User: The target is a ricin B lectin domain-containing protein from Mucoromycota: MMEQFPPNREFGIRLRDTNFVLDVNNSGTEPGTTIILWNARDEDNDNQKWICENKNIVRNKKTGLVLSVPGLTPNVQFDTQDVTGEENQRFEYYDYTISAQTNDNLVLGVAGTAVEGGRVSLIERNNDSKLQQWEII

The starting nanobody, numbered sequentially along its chain, is: EVQLLESGGGLVQPGGSLRLSCAASGRTDSIFAMAWFRQAPGKERELVSEILSTGSIFYADSVKGRFTISRDNSKNTLYLQMNSLKPEDTAVYYCNAYLDINNRLEPYWGQGTLVTVSS

This is the structural model for those sequences.
Amino acid sequence: MMEQFPPNREFGIRLRDTNFVLDVNNSGTEPGTTIILWNARDEDNDNQKWICENKNIVRNKKTGLVLSVPGLTPNVQFDTQDVTGEENQRFEYYDYTISAQTNDNLVLGVAGTAVEGGRVSLIERNNDSKLQQWEII
Amino acid sequence: EVQLLESGGGLVQPGGSLRLSCAASGRTDSIFAMAWFRQAPGKERELVSEILSTGSIFYADSVKGRFTISRDNSKNTLYLQMNSLKPEDTAVYYCNAYLDINNRLEPYWGQGTLVTVSS
Repeated sequence: MMEQFPPNREFGIRLRDTNFVLDVNNSGTEPGTTIILWNARDEDNDNQKWICENKNIVRNKKTGLVLSVPGLTPNVQFDTQDVTGEENQRFEYYDYTISAQTNDNLVLGVAGTAVEGGRVSLIERNNDSKLQQWEII
Repeated sequence: EVQLLESGGGLVQPGGSLRLSCAASGRTDSIFAMAWFRQAPGKERELVSEILSTGSIFYADSVKGRFTISRDNSKNTLYLQMNSLKPEDTAVYYCNAYLDINNRLEPYWGQGTLVTVSS
């Protein structure tokens, strides 16, 4: 099935069956600002909105930085960085899963308990885990 | 490459209906997403509705419940059924398609069709 990030609109990224969305911590504009889970807000929420560029680059609406990991290895944590277009910034959405473009066994997820303010990491794919299942809203 | 040709625009009174069509030709099997945009005089072009190749549909808040996007894959035609039209719906409506070519998304646009809602 083809990649499903919508090319024509901004969107939220919500952990399935929760009210938690990906959020740029304190709307920080510096490269390296962390991405956390936070309750979805109805207003003043541009740091919880993302724009997909060219299928697989995911840019934060508020800060202009992109979804990034320091490397394509298990248990590294996501942050936001200036765009480089390299593999550590290229992700695909398919069947509730956000995976690295070049290794679909490395996916966006929660490496423990989903809590407000908790970090998100690149983890090994487990199709039975709700902690790796995301809805595009 | 794909060519997109809109039709169905016109003058209609408030509360009326129109159905827009966008006929796609060329490399239609590479279409990743199709959408309707509109641009009112003096305003920026805005997304009205989008349908992904998977069938997922999005509507802008201003048109939810009044407009319906659909696609007939056998005719390679995108539709926008516009009901309960308001003067603020007056705009040039553009068909958009993104094609997946060599693992890159490339946008294509139609020429537009004018919709005027006026008493």

All structures and binding effects here are computed, not measured.

Classify predicted binding with the nanobody edits N96L and R104L as increased, decreased or unchanged.

Expert: Decreased. In the starting design, CDR3's N96 hydrogen-bonds to target N8, and R104 rests against target N54. Leucine cannot make that hydrogen bond, a possible cause, but the mutant has no reliable pose to check.

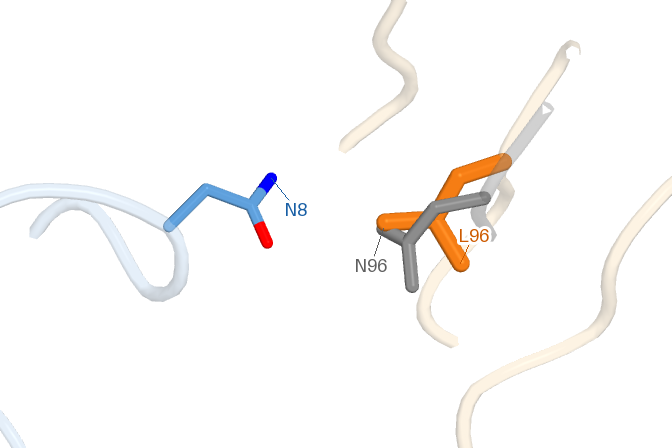
N96L beside target N8, with the old side chain gray, the new one orange and target residues blue. Each close-up shows one of several predicted models, with close polar atoms joined by dashes; the text goes by what most predictions agree on, which may be fewer bonds.

User: Would F58M with N96Y be expected to raise or lower binding?

Expert: Lower it, most likely. CDR2 loses the ring lying against target R9, while a bulky tyrosine replaces the small amide that bonds to target N8. Either could matter, and the modelled pose is uncertain.

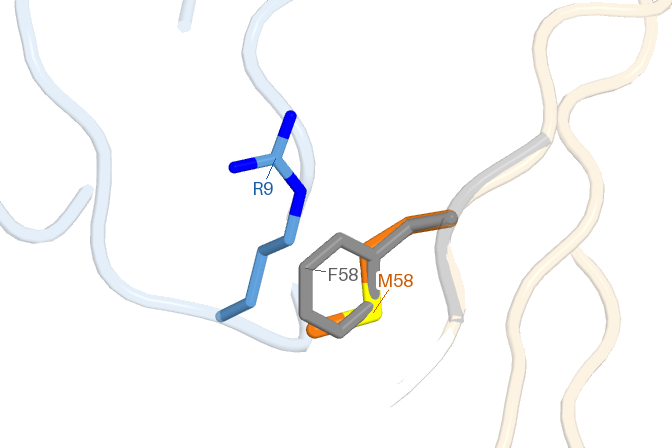
F58M near target R9, overlaid on the earlier pose.

User: Should F32A with N103W be considered a gain-of-binding mutant?

Expert: No, it is predicted to lose binding. F32 in CDR1 touches target P7, and N103 in CDR3 hydrogen-bonds to target K55. Alanine offers less surface and tryptophan may suit that polar spot poorly, though no dependable placement emerges.

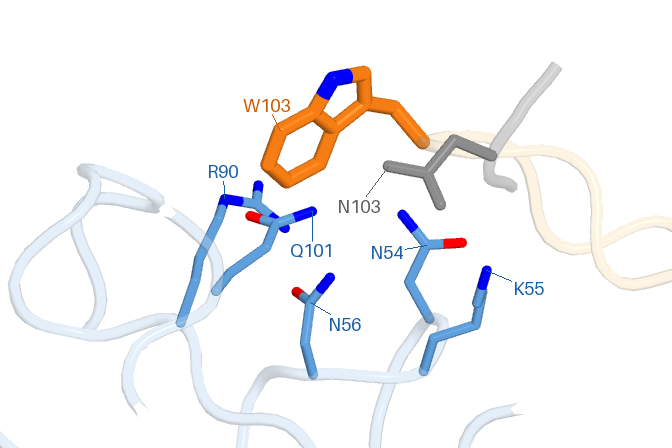
N103W near target N54, K55 and R90, overlaid on the earlier pose.

User: Is predicted binding worse or better with F58L and N96Q?

Expert: Worse, with no trustworthy pose, so the starting design remains the current lead. Leucine removes the ring beside target R9. Glutamine keeps the amide but is longer, perhaps too long for the bond to target N8.

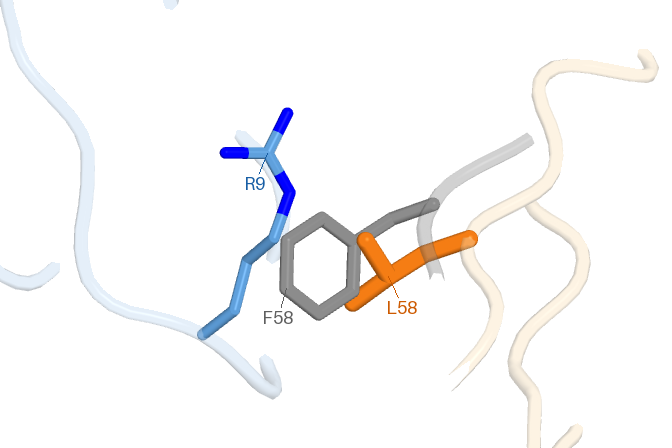
F58L next to target R9.

User: Choose one label for F32V with R104F: beneficial, detrimental or neutral.

Expert: Beneficial, by prediction, and this becomes the current lead. V32 gives up the contact with target P7, while F104 lies against target N54 as arginine did. Removing a positive charge near target K55 may help, but neither edit is tested alone.

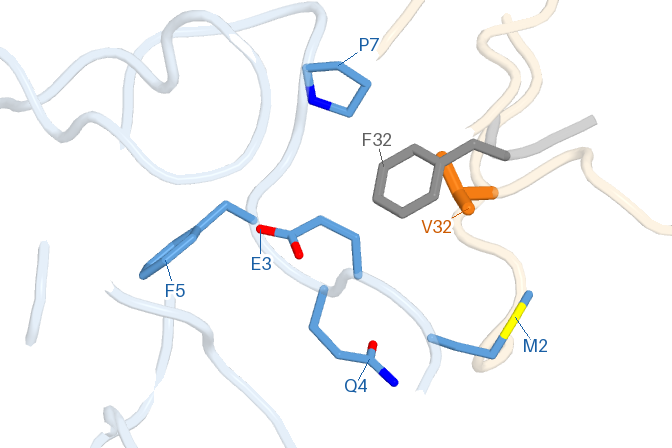
F32V near target M2, Q4 and P7.

User: How would you classify the computed effect of V32Y with D100L?

Expert: About unchanged, so neither is kept. Where valine had no lasting contact, Y32 touches target Q4, P7 and K55 and bonds to Q4 through backbone. Binder S53 also gains a backbone hydrogen bond to Q4. In CDR3, L100 touches target M2 and K55 but forfeits aspartate's salt bridge to K55. The gains and the loss may cancel.

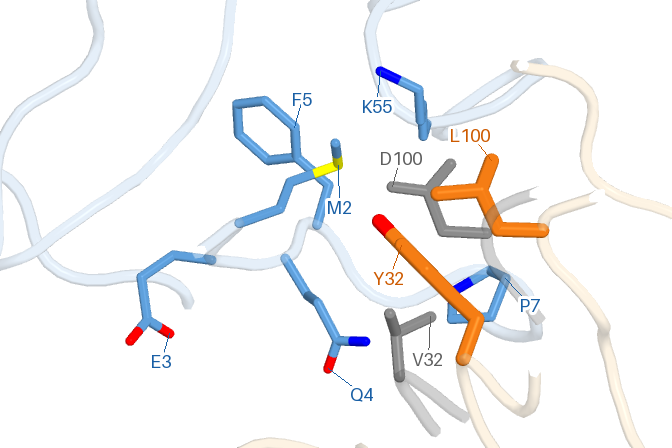
V32Y and D100L among target M2, Q4, P7 and K55.

User: Relative to the current lead, should F58Y with N103D raise or lower binding?

Expert: Raise it, most likely, and both edits carry forward. Y58 keeps an aromatic ring against target R9 and adds a hydroxyl. D103 turns a hydrogen bond with target K55 into a salt bridge. That charge pairing is a plausible reason, though tyrosine may contribute.

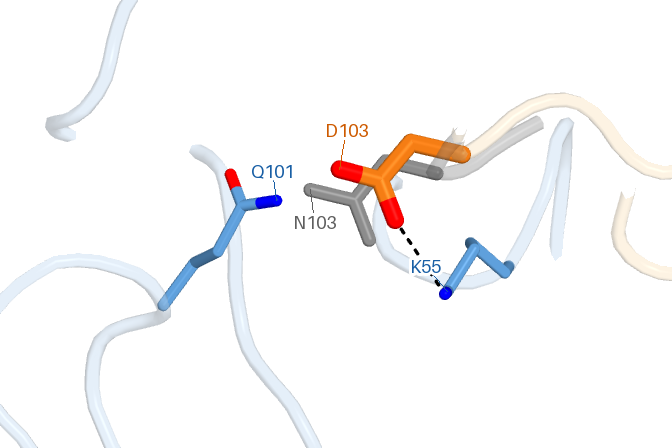
N103D with target K55 and Q101.

User: Does N96S with L105E count as a gain-of-binding mutant?

Expert: No, it is predicted to lose heavily, and its pose is unresolved. Serine may be too short to reach target N8. L105 in CDR3 makes a backbone hydrogen bond to target N54 and nestles against N54 and K55, where glutamate would replace a hydrophobic side chain with a charge.

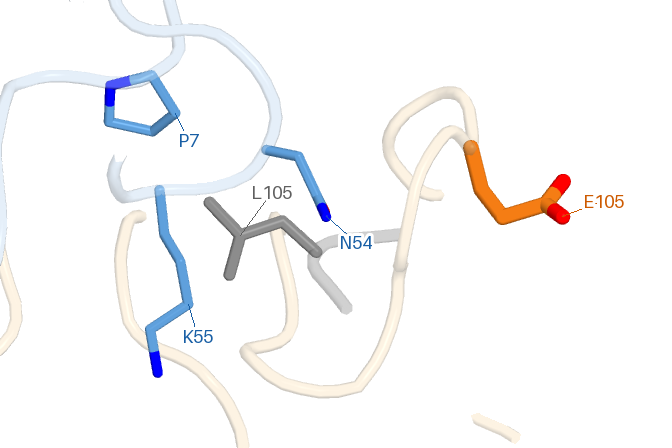
L105E near target P7, N54 and K55, overlaid on the earlier pose.

User: Is modelled binding worse or better with I57T and D100S?

Expert: Better, making this the current lead. CDR2 position 57 has no persistent target contact either way. S100 loses the salt bridge to target K55 and only grazes M2 and Q4. Binder D103 trades its own K55 salt bridge for packing and a backbone-to-backbone hydrogen bond, and binder L105 stops packing against target N54 and K55. In CDR2, E50 gains a salt bridge to target R9. The interface may settle more favorably, but neither edit can take sole credit.

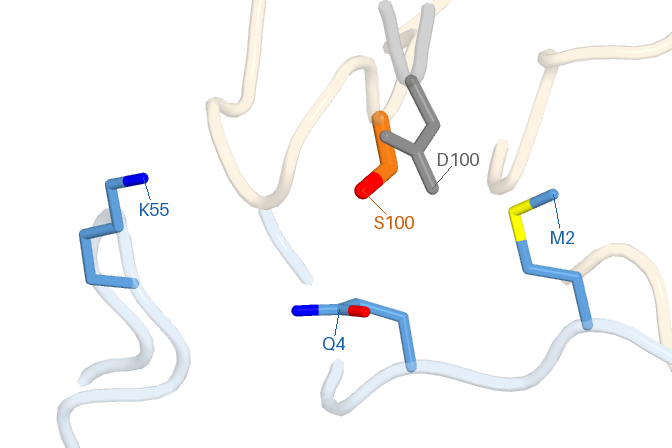
D100S near target M2, Q4 and K55.

User: Which label fits E50I with T54H: beneficial, detrimental or neutral?

Expert: Strongly detrimental, as computed, with no credible pose. Binder E50 touches target P6, hydrogen-bonds to the side chain and backbone of N8, and pairs with R9. Isoleucine can make none of those polar bonds. Histidine also adds bulk in CDR2 where T54 meets target E3.

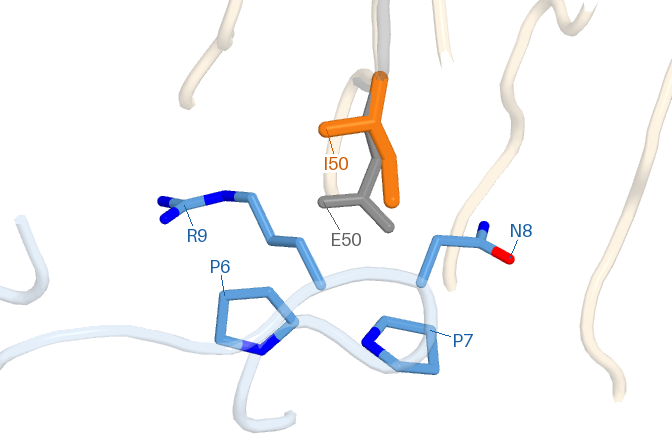
E50I beside target P6, N8 and R9, overlaid on the earlier pose.

User: Classify predicted binding with A33M and Y58I.

Expert: Greatly decreased. A33 in CDR1 sits against target P7, where methionine may not fit, and isoleucine removes the flat ring beside target R9. Without a reliable pose, both explanations are tentative.

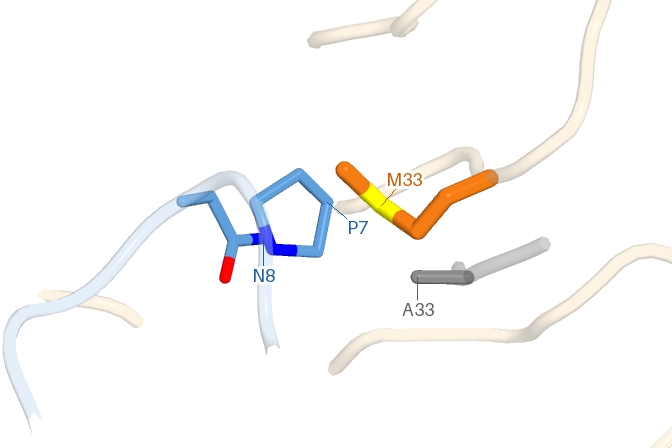
A33M beside target P7 and N8.

User: Would you expect Y98D with L105W to raise or lower binding?

Expert: Lower it sharply, most likely. Y98 in CDR3 covers target P7 and N8, which a short, charged aspartate could hardly do. Tryptophan might disturb position 105's backbone bond to target N54, but the mutant cannot be placed with confidence.

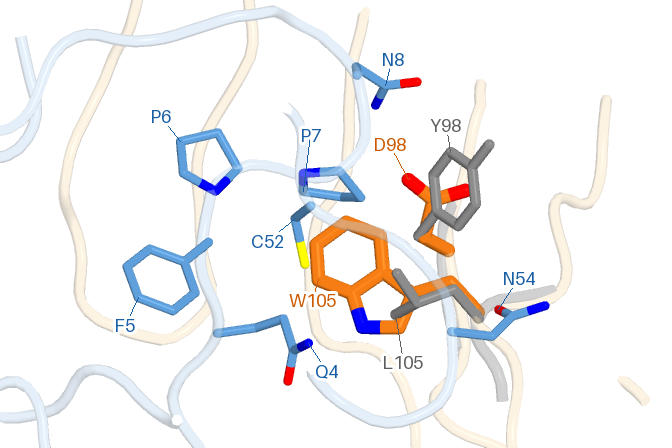
Y98D and L105W near target P7, N8 and N54, overlaid on the earlier pose.

User: Should T54F with Y58F be considered a gain-of-binding mutant?

Expert: No, a large loss is predicted, and the pose is uncertain. Phenylalanine at 58 lay against target R9 in earlier leads, so suspicion falls more on the large hydrophobic ring replacing T54 beside target E3. Losing tyrosine's hydroxyl could still matter.

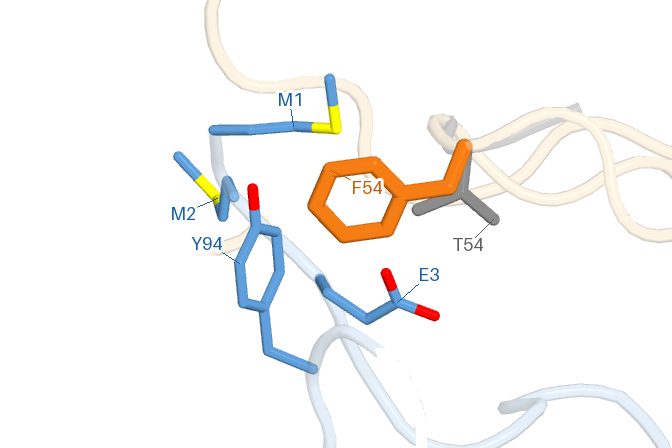
T54F near target M1, M2 and E3, overlaid on the earlier pose.

User: Is predicted binding worse or better with Y58L and L105T?

Expert: Much worse, with no settled pose. The ring against target R9 is again removed. Threonine keeps the backbone atoms that bond to target N54, but its branching close to the main chain might shift them.

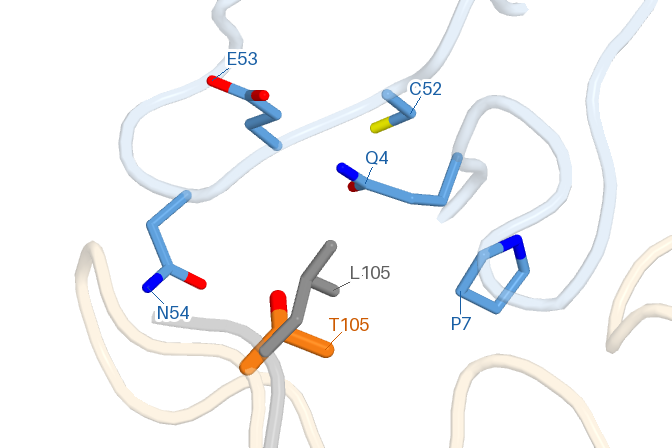
L105T near target P7, E53 and N54, overlaid on the earlier pose.

User: Label E50R with L52V as beneficial, detrimental or neutral.

Expert: Highly detrimental, by prediction. Arginine puts a positive charge where glutamate paired with target R9, inviting repulsion, and valine shortens the CDR2 side chain resting on target P6. No dependable pose tells these effects apart.

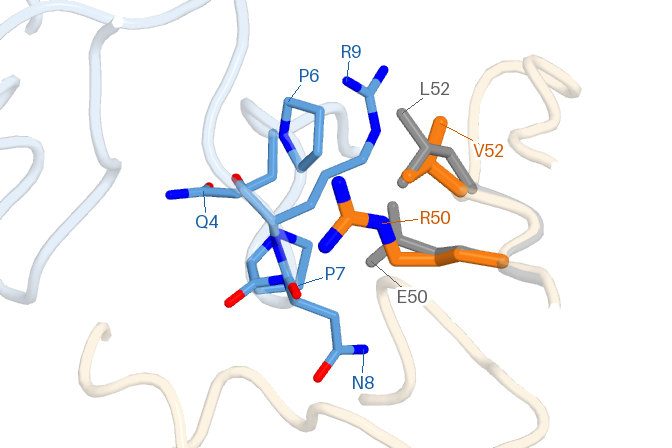
E50R and L52V near target P6, N8 and R9, overlaid on the earlier pose.

User: Is computed binding increased, decreased or unchanged with S100T and F104E?

Expert: Decreased. T100 loses serine's light contact with target M2 and Q4. Where F104 lay against target N54 and K55, E104 still touches N54, hydrogen-bonds to it and forms a salt bridge with K55. However, binder E50 loses its salt bridge to target R9, and binder D103 no longer packs against K55. The new polar bonds apparently fail to offset these losses.

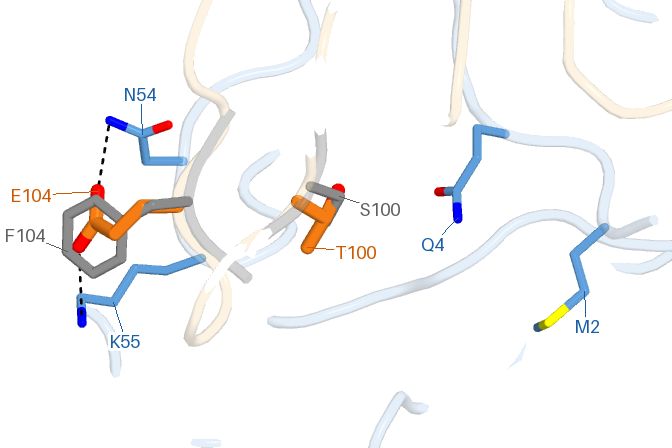
S100T and F104E near target M2, Q4, N54 and K55.

User: Which design is best overall, and what does this target want?

Expert: The best carries F32V, I57T, F58Y, D100S, N103D and R104F: EVQLLESGGGLVQPGGSLRLSCAASGRTDSIVAMAWFRQAPGKERELVSEILSTGSTYYADSVKGRFTISRDNSKNTLYLQMNSLKPEDTAVYYCNAYLSINDFLEPYWGQGTLVTVSS

It is predicted to bind far better than the starting design, with moderate confidence in its interface.

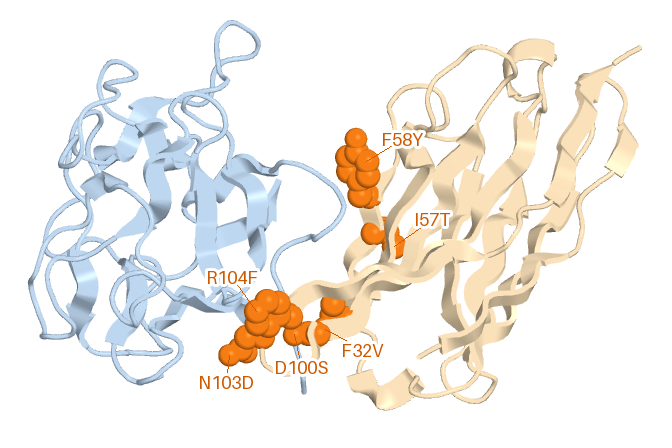
The final complex, with the target pale blue, the binder pale orange and the changed side chains as orange spheres.

The predictions favor a close fit around the target's P6 to R9 loop. On the binder, that means an acidic E50 for N8 and R9, a short amide at 96 for N8, and an aromatic ring at 58 against R9. Small A33 and aromatic Y98 meet target P7, L52 meets P6, and framework F37 and L47 help enclose N8.

At target N54 and K55, they favor the binder's F104 ring and backbone hydrogen bonds from L105 and D103. In the final model, D103 also forms a salt bridge with target R90 and a hydrogen bond with Q101. Small side chains suffice at binder positions 32 and 100.

They disfavor replacing binder E50, N96, Y98 or L105, removing the ring at 58, or adding bulk at 33 or 54. Because every edit comes paired with another, these preferences are inferences, and extra contacts alone do not guarantee better predicted binding.